# Fitting a Minibinder to FliW

Let's begin with a phenylalanine. It sits near the end of our target, the flagellar assembly factor FliW from Oceanirhabdus, and successive turns of a binder helix lean against it. From there, our 80-residue minibinder reaches out to pair with the target's strands.

Here is the target: MELISKVHGKIEYTENEVIRFGKGLLGFEGLNNFIIKEIEGNPIFKLMHSLDNMDVAFVIISTFECEKHYEIKLNEDTLSGLQIYEPSDVVLYSIVTLHSEMKNITANLRAPLAVNIKKNLGEQIIINKEEYLVKHPIFKGVTECL

And here is the starting binder: MSEEERKRLLELGWDEDGLGLIFTPEVAEQFGIPPLDELSDEELERVKRSLRRYIEKVRKVRREHGLEDEEITAISVKPR

Structure prediction before any mutation:
């Protein structure tokens, strides 16, 4: 299977790579099917591309990679909805806001993506903690050891 | 449940009741998710260089479609 992206060109994928976000994403509630692909030469940042709108994609990073002290609770409803039975079933990602200046590249720590990597189910959750920013500097935060 | 079972539950990232998952640095380490600040300077520069190259590609295509926003969250060729 393939998608044709104006920004990314042809992207090949298999059915078992499709991740279902039953509630969509904030601001994109109608986008329910995504794939996650590597960005060439980058083991840290990944591309999350919509299959429902070939003009929409996001850059993501594992939330822990950009904030090592990140701590949240996934409640029972989220665990049940994503079919999470053990901690190894889930990865947390944060959507990245790109900028030409590295110091201005940010991750959204307020609304992470919880993904069951075995069942290919995902949900964007909202964290009500004031210390978690929508625009958390990725490189500035890493170098300052918070 | 035994104290050993409770300790194991907490070490695996479950709350005391086993009804919620607490995602912590200790849990993340068990799954091999290294923080960026543990990268060597050379590794970090390779990541930044790769990301910078990707951003330049994204911005070039977007400019061809009339988009010049400084911040890009949703990667698209259509106006927000």
């Amino acid at each position: 299977m393939e998608l044709i992206s104006k920004v990314h060109g042809k992207i090949e994928y298999t059915e078992n790579e499709v991740i279902r976000f039953g509630k969509g994403l904030l601001g994109f509630e109608g986008l329910n099917n995504f794939i996650i692909k590597e960005i060439e030469g980058n083991p840290i940042f990944k591309l999350m591309h919509s299959l429902d709108n070939m003009d929409v994609a996001f850059v993501i990073i594992s939330t822990f990679e950009c904030e090592k002290h990140y701590e949240i609770k996934l409640n029972e409803d989220t665990l049940s909805g994503l079919q999470i039975y053990e901690p190894s079933d889930v990865v947390l990602y944060s959507i990245v806001t790109l900028h030409s200046e590295m110091k201005n590249i940010t991750a959204n720590l307020r609304a992470p993506l919880a993904v069951n990597i075995k069942k290919n189910l995902g949900e964007q959750i909202i964290i009500n903690k004031e210390e978690y920013l929508v625009k958390h500097p990725i490189f500035k935060g890493v170098t300052e050891c918070l | 449940m035994s104290e050993e079972e409770r300790k194991r539950l907490l070490e695996l990232g479950w709350d005391e009741d086993g009804l919620g998952l607490i995602f912590t640095p200790e849990v993340a380490e068990q799954f091999g998710i290294p923080p960026l600040d543990e990268l060597s300077d050379e590794e970090l520069e390779r990541v930044k260089r790769s990301l910078r190259r990707y951003i330049e590609k994204v911005r070039k295509v977007r400019r061809e479609h009339g988009l010049e926003d400084e911040e890009i969250t949703a990667i698209s060729v259509k106006p927000r």

Nothing here is measured in a lab: the structures are predicted, and each effect is judged from the computed interface. We compare each mutant with the template, the best design so far, and carry its mutations forward only if it comes out ahead. Mutations are always in the binder.

## The short strand and the tail

We start with Phe23 to His, Ile72 to Lys and Val77 to Asn. Phe23, in the binder's strand, touches target Leu92 and pairs backbones with target Ile72. In the tail, binder Ile72 pairs with target Leu98, and Val77 meets target Lys6. Once these mutations are made, the binder is predicted to grip far more loosely than the template. Both backbone pairings disappear, as does the Lys6 contact. Polar side chains may unsettle these segments, though we cannot blame any one.

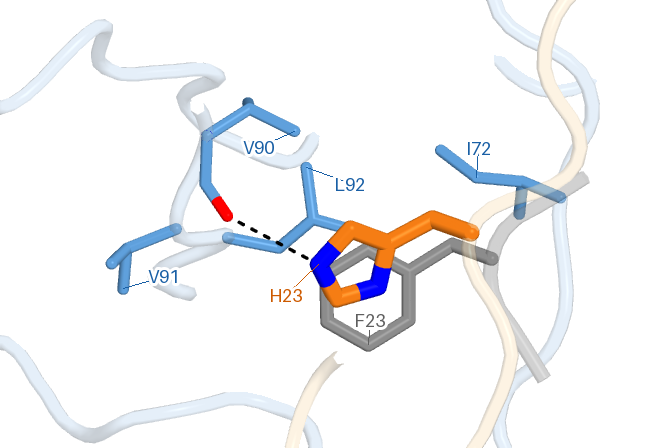
Phe23 to His, with the old side chain gray, the new one orange, and target Ile72, Val90, Val91 and Leu92 blue. Dashes in these pictures mark polar contacts in a single prediction; some don't hold up in repeat predictions, and the text doesn't count them.

Now take Leu19 to Lys, Phe23 to Leu and Val77 to Thr. Loop residue Leu19 only grazes the target around Glu76, while Phe23 and Val77 sit as before. With these in place, the modelled binder appears to outbind the template, so it becomes our new template. Leu23 keeps the backbone pairing and nestles among target Ile72, Leu74, Pro87, Val90 and Leu92. Lys19 meets target Glu76, and Thr77 hydrogen-bonds to target Asp55, which loses its salt bridge to binder Lys78. Snugger hydrophobic packing and the new polar partners could both contribute.

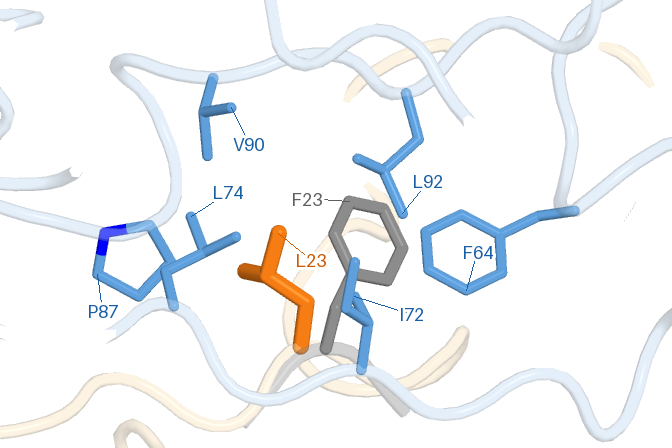
Phe23 to Leu among target Phe64, Ile72, Leu74, Pro87, Val90 and Leu92.

## The long helix

Next come Thr24 to Ile, Leu51 to Phe and Ala74 to Leu. Thr24 touches target Glu71; Leu51, in the long helix, meets target Phe45 and our opening phenylalanine, Phe139; and Ala74 lies against target Phe28 and Phe58. The prediction for this trio: likely on par with the template. Phe51 trades Phe139 for target Val59, Leu98 and Ile105, and Leu74 adds target Val56. More contact, then, need not mean a better design.

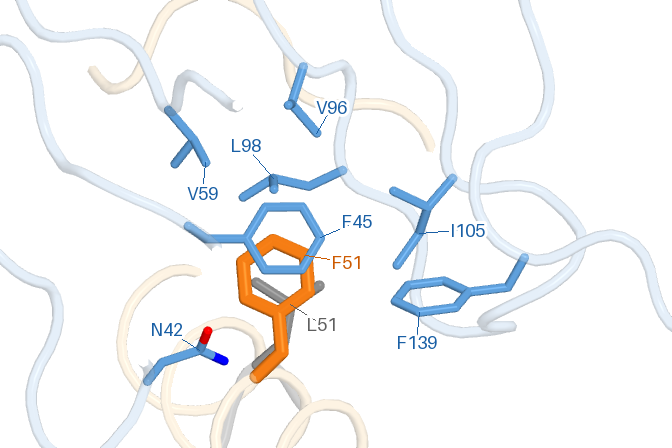
Leu51 to Phe, with target Phe45, Val59, Leu98, Ile105 and Phe139.

Consider Phe31 to Leu, Glu45 to Arg and Lys48 to Met. Phe31, in the second helix, touches target Val91, Glu45 has no lasting partner, and Lys48 lies along target Met102 and Phe139. Our model estimates that these mutations leave binding essentially unchanged. Leu31 shifts to target Pro87 and Ser88, Met48 adds target Val142 and Leu146, and Arg45 also reaches Leu146. Perhaps the target's very end offers little anchorage.

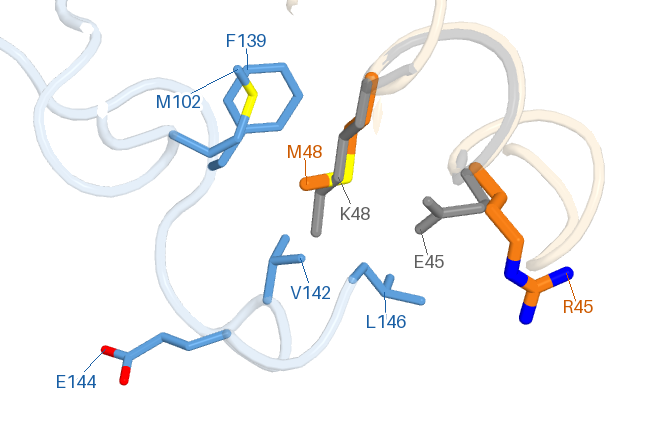
Lys48 to Met and Glu45 to Arg, with target Met102, Phe139, Val142 and Leu146.

What about Pro35 to Glu, Leu51 to Ile and Glu71 to Asp? Pro35 rests on target Lys68, Leu51 on the target phenylalanines, and binder Glu71 forms a salt bridge with target Lys135. Mutant versus template, the computed verdict: equivalent. Asp71 keeps the bridge, Ile51 touches target Phe45 and Met102, and Glu35 lets go of Lys68. Conserving charge at 71 and greasiness at 51 probably limits the disturbance.

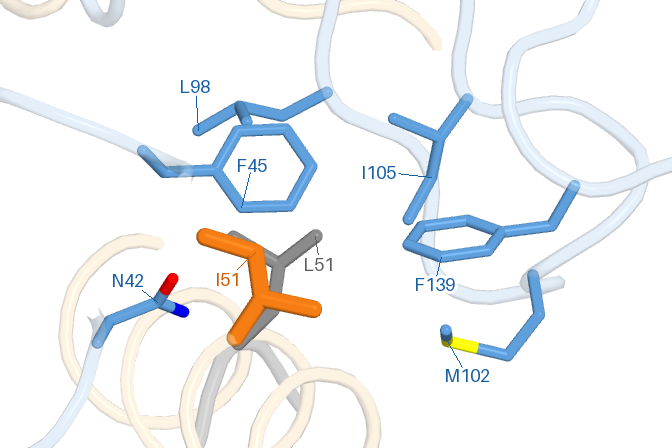
Leu51 to Ile, with target Phe45, Met102 and Phe139.

## The loops and the second helix

Now we try Leu12 to Lys, Trp14 to Tyr and Glu45 to Ser. Leu12 brushes target Pro87, Trp14 lies against target Leu79 and Tyr85, and Glu45 is free. Once these are made, we expect the binder to grip about as tightly as the template. Tyr14 exchanges that packing for a hydrogen bond to the Tyr85 backbone, plausibly an even trade, while the other two stay peripheral.

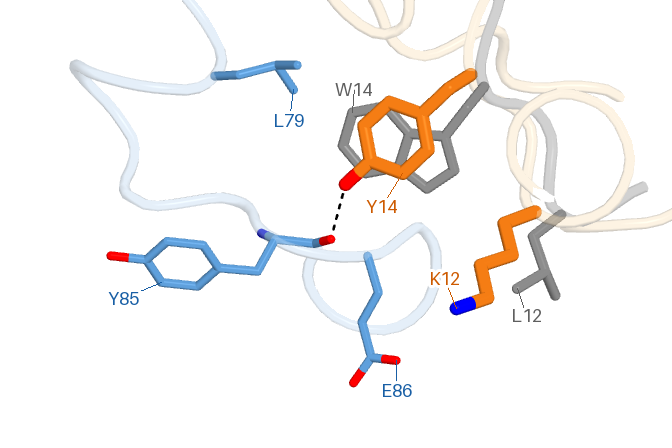
Trp14 to Tyr and Leu12 to Lys, with target Leu79, Tyr85 and Glu86.

The next mutant combines Gly20 to Ala, Phe31 to Met, Pro34 to Ile and Ala74 to Ile. Gly20 and Pro34 hardly reach the target; Phe31 touches its Val91, and Ala74 its Phe28 and Phe58. With all four in place, the binder appears in the model to outbind the template, and we carry them forward. Ala20 meets target Lys73, which loses its salt bridge to binder Asp15. Met31 settles on target Pro87, Ile34 stays marginal, and Ile74 keeps both aromatic partners. Better hydrophobic fit is plausible, but we cannot divide the credit.

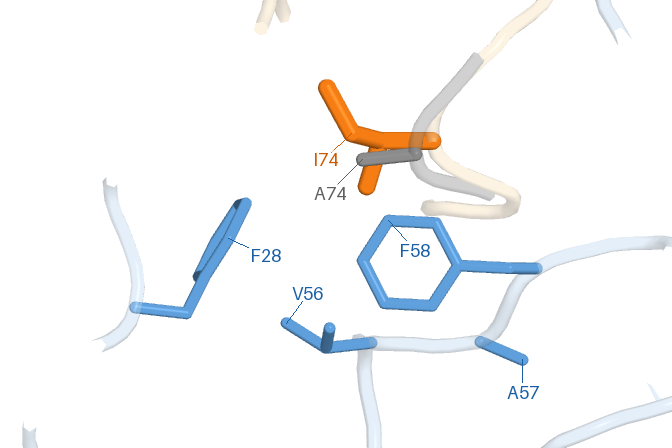
Ala74 to Ile, with target Phe28, Val56, Ala57 and Phe58.

## The long helix and the loop before it

Take Val27 to Ile, Lys48 to Met and Arg59 to Ile. Val27 touches target Pro87, Lys48 spans target Met102 and Phe139, and Arg59 skims target His99 and Ser100. The forecast for this set: likely level with the template. Met48 again extends to target Val142 and Leu146, while neither isoleucine finds a new partner. That extra reach seems to count for little.

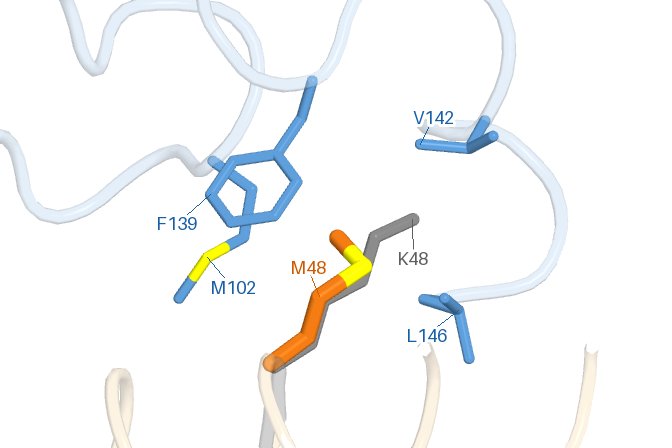
Lys48 to Met, with target Met102, Phe139, Val142 and Leu146.

Lys48 to Met returns, now with Asp37 to Glu and Ile55 to Val. Asp37 forms a salt bridge with target Lys68, and Ile55 touches target Leu98. Our model estimates no real change in binding. Glu37 keeps the bridge, Val55 keeps Leu98, and Met48 adds target Val142. Positions 37 and 55 apparently tolerate a change in length when their chemistry is preserved.

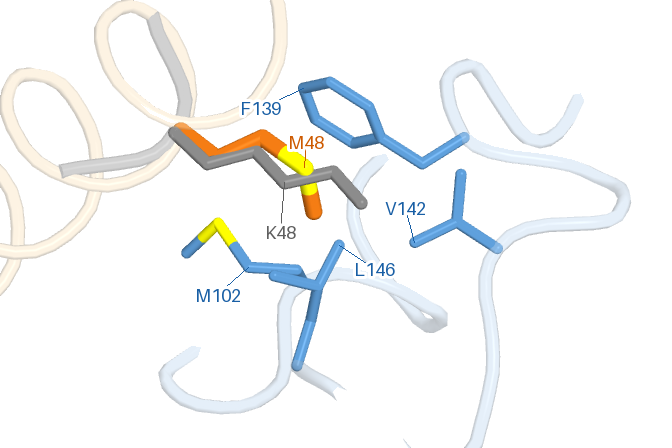
Lys48 to Met, shown beside target Met102, Phe139 and Val142.

Next are Leu36 to Lys, Lys48 to Leu, Arg59 to Thr and Val61 to Trp. Leu36 rests on target Ile44 and bonds backbone to backbone with target Glu65, Val61 touches target Val7, and the other two sit as before. Against the template, the computed result: far worse. Lys36 loses both contacts, and neighbouring Asp37 loses its salt bridge. Leu48 keeps only target Phe139, although Trp61 gains target Lys6. A charge at a hydrophobic spot may dislodge the loop, but the other mutations could share responsibility.

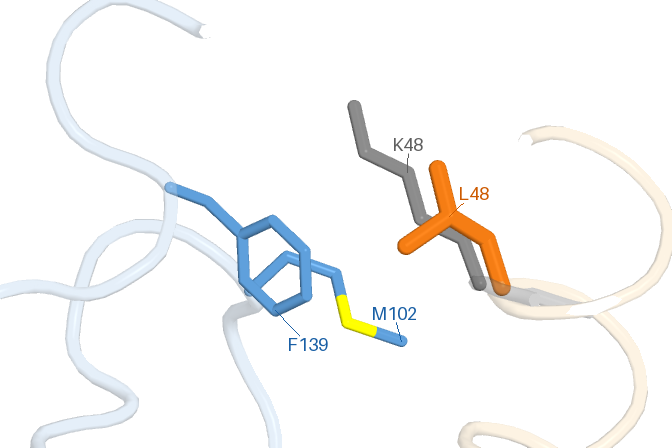
Lys48 to Leu, with target Met102 and Phe139.

Staying on the helix, we have Ile55 to Val, Arg59 to Ile and Lys60 to Arg. Ile55 meets target Leu98, Arg59 is marginal, and Lys60 has no steady partner. Once these are made, the predicted grip is about as tight as the template's. Val55 holds Leu98, Ile59 touches target Ser100, and Arg60 remains free, so the main packing is probably undisturbed.

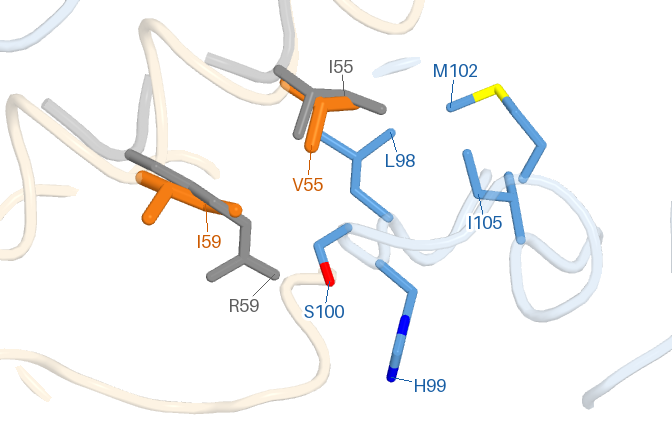
Ile55 to Val and Arg59 to Ile, with target Leu98, His99 and Ser100.

## The aromatic patch under the tail

Now consider Glu29 to Lys, Met31 to Phe, Ile34 to Pro and Ile74 to Ala. Glu29 is free, Met31 touches target Pro87, Ile34 grazes target Glu65, and Ile74 covers target Phe28 and Phe58. With these in place, the modelled binder appears to underperform the template. The mutated positions keep much the same partners, so contacts explain little. Three of these mutations restore starting residues, which suggests that their replacements matter as a group, though the charge reversal at 29 clouds the comparison.

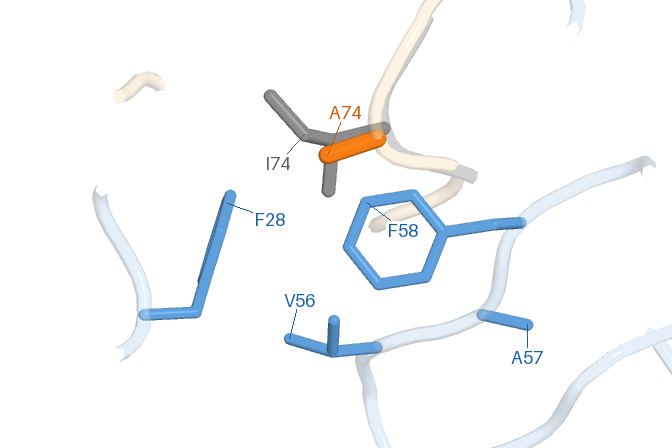
Ile74 to Ala, with target Phe28, Val56, Ala57 and Phe58.

Then come Glu45 to Arg, Ile74 to Met and Thr77 to Val. Glu45 is free, Ile74 sits on that aromatic pair, and Thr77 hydrogen-bonds to target Asp55. The prediction here: likely on par with the template. Met74 keeps the pair and adds target Val56. Val77 gives up Asp55, but binder Lys78 regains its salt bridge there, which may compensate.

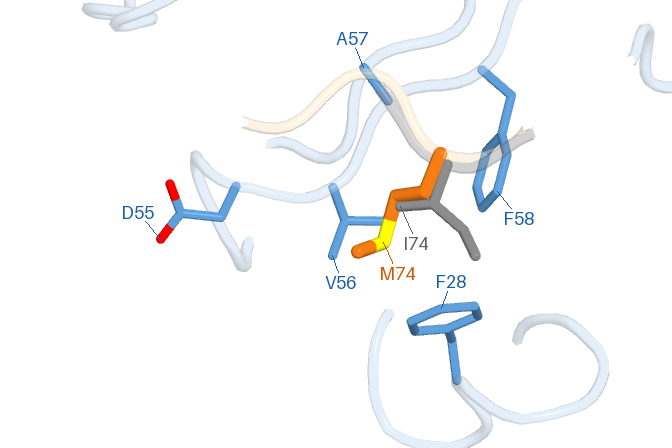
Ile74 to Met, with target Phe28, Val56 and Phe58.

## Around target Phe45 and Phe139

This mutant carries Met31 to Phe, Leu44 to Trp, Val47 to Leu and Thr73 to Ile. Met31 touches target Pro87, and Leu44 target Phe139 and Val142. Val47 sits against target Pro43, Ile44 and Phe45, its backbone bonded to target Asn42, while Thr73 hydrogen-bonds to target Thr97. Our model estimates that the combination diminishes binding. Both hydrogen bonds vanish, Leu47 loses Phe45, and Trp44 loses Val142. Added bulk may unseat the helix, though the lost hydroxyl or Phe31 could also matter.

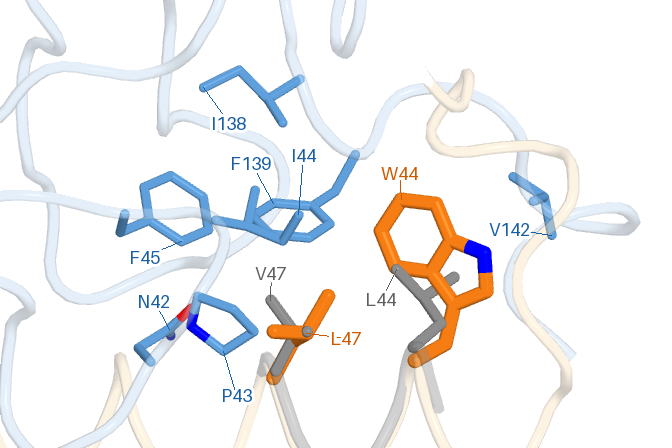
Val47 to Leu and Leu44 to Trp, with target Asn42, Pro43, Ile44, Phe45, Phe139 and Val142.

Try Leu12 to Ile, Lys19 to Ala, Lys48 to Arg and Arg52 to Gln. Leu12 grazes target Pro87, Lys19 meets target Glu76, and Lys48 and Arg52 share target Met102, with Lys48 also on target Phe139. Set against the template, the computed call: equivalent. Every replacement keeps its predecessor's partners, suggesting that these contacts need no particular side chain.

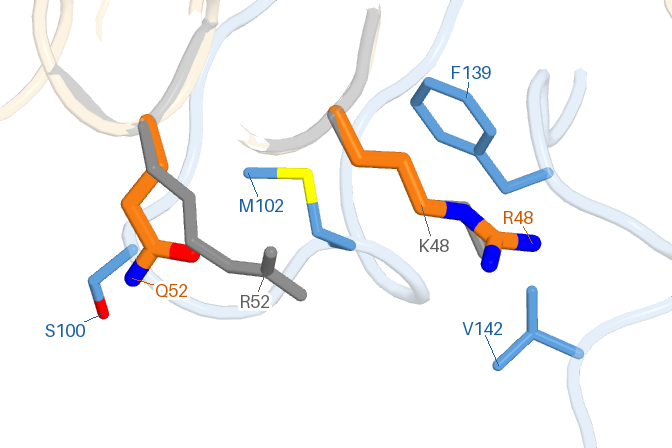
Lys48 to Arg and Arg52 to Gln, with target Met102 and Phe139.

Now take Ala28 to Asn, Leu51 to Arg, Thr73 to Ser and Arg80 to Asp. Ala28 touches target Phe64, Leu51 target Phe45 and Phe139, and Thr73 target Thr97, while Arg80 is peripheral. Once these are made, the binder is predicted to grip far more loosely than the template. Asn28 and Ser73 keep their partners. Arg51 finds a salt bridge with target Glu144, but both it and binder Leu44 lose Phe139. A charge in this hydrophobic patch probably costs more than the bridge repays, although it is never tested alone.

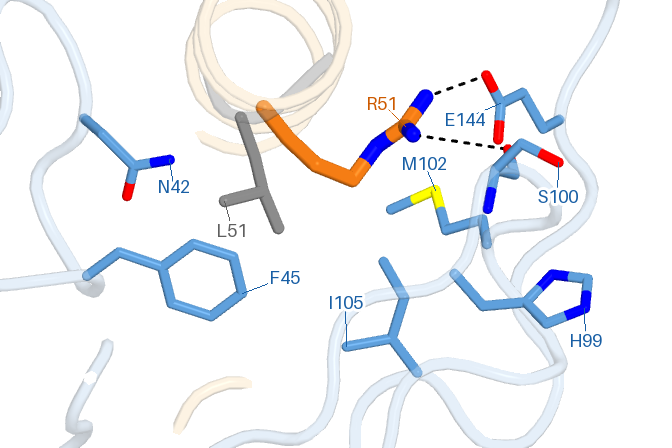
Leu51 to Arg, with target Phe45, Met102 and Glu144.

## The whole interface

Our best design carries Leu19 to Lys, Gly20 to Ala, Phe23 to Leu, Phe31 to Met, Pro34 to Ile, Ala74 to Ile and Val77 to Thr. Its interface is confidently modelled, and it is predicted to bind far better than the starting design.

Here is its sequence: MSEEERKRLLELGWDEDGKALILTPEVAEQMGIIPLDELSDEELERVKRSLRRYIEKVRKVRREHGLEDEEITIISTKPR

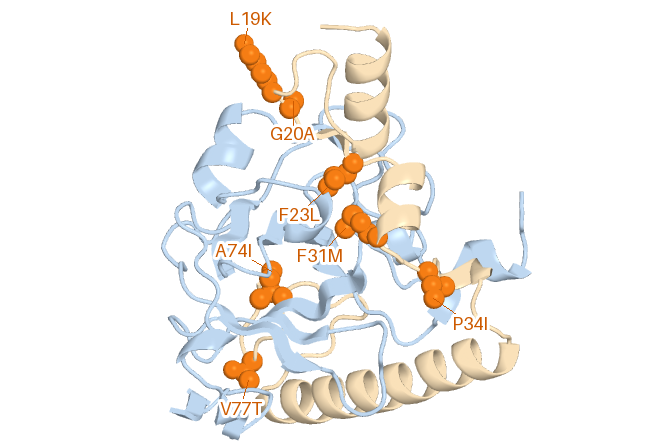
The final complex, with the target pale blue, the binder pale orange, and side chains that differ from the start as orange spheres.

So what does FliW want? Because the mutations come in groups, our answers are inferences. The predictions favor backbone pairing, from binder positions 21 and 23 to target Leu74 and Ile72, and from binder positions 72 and 75 to target Leu98 and Ala57. Around that, they favor fitted hydrophobic side chains: leucine at 23, methionine at 31, leucine at 36, and isoleucine or methionine at 74. On the long helix, they favor Leu44, Val47 and a nonpolar residue at 51, facing the patch formed by target Phe45 and Phe139.

The favored designs also keep acids at 37 and 71, opposite target Lys68 and Lys135, and a hydroxyl at 73. Binder positions 12 and 45 look permissive, and 48 accepts lysine, arginine or methionine. What the predictions steer us away from are combinations that add bulk at 44 and 47, or that put polar or charged side chains at 23, 36, 51 or 72.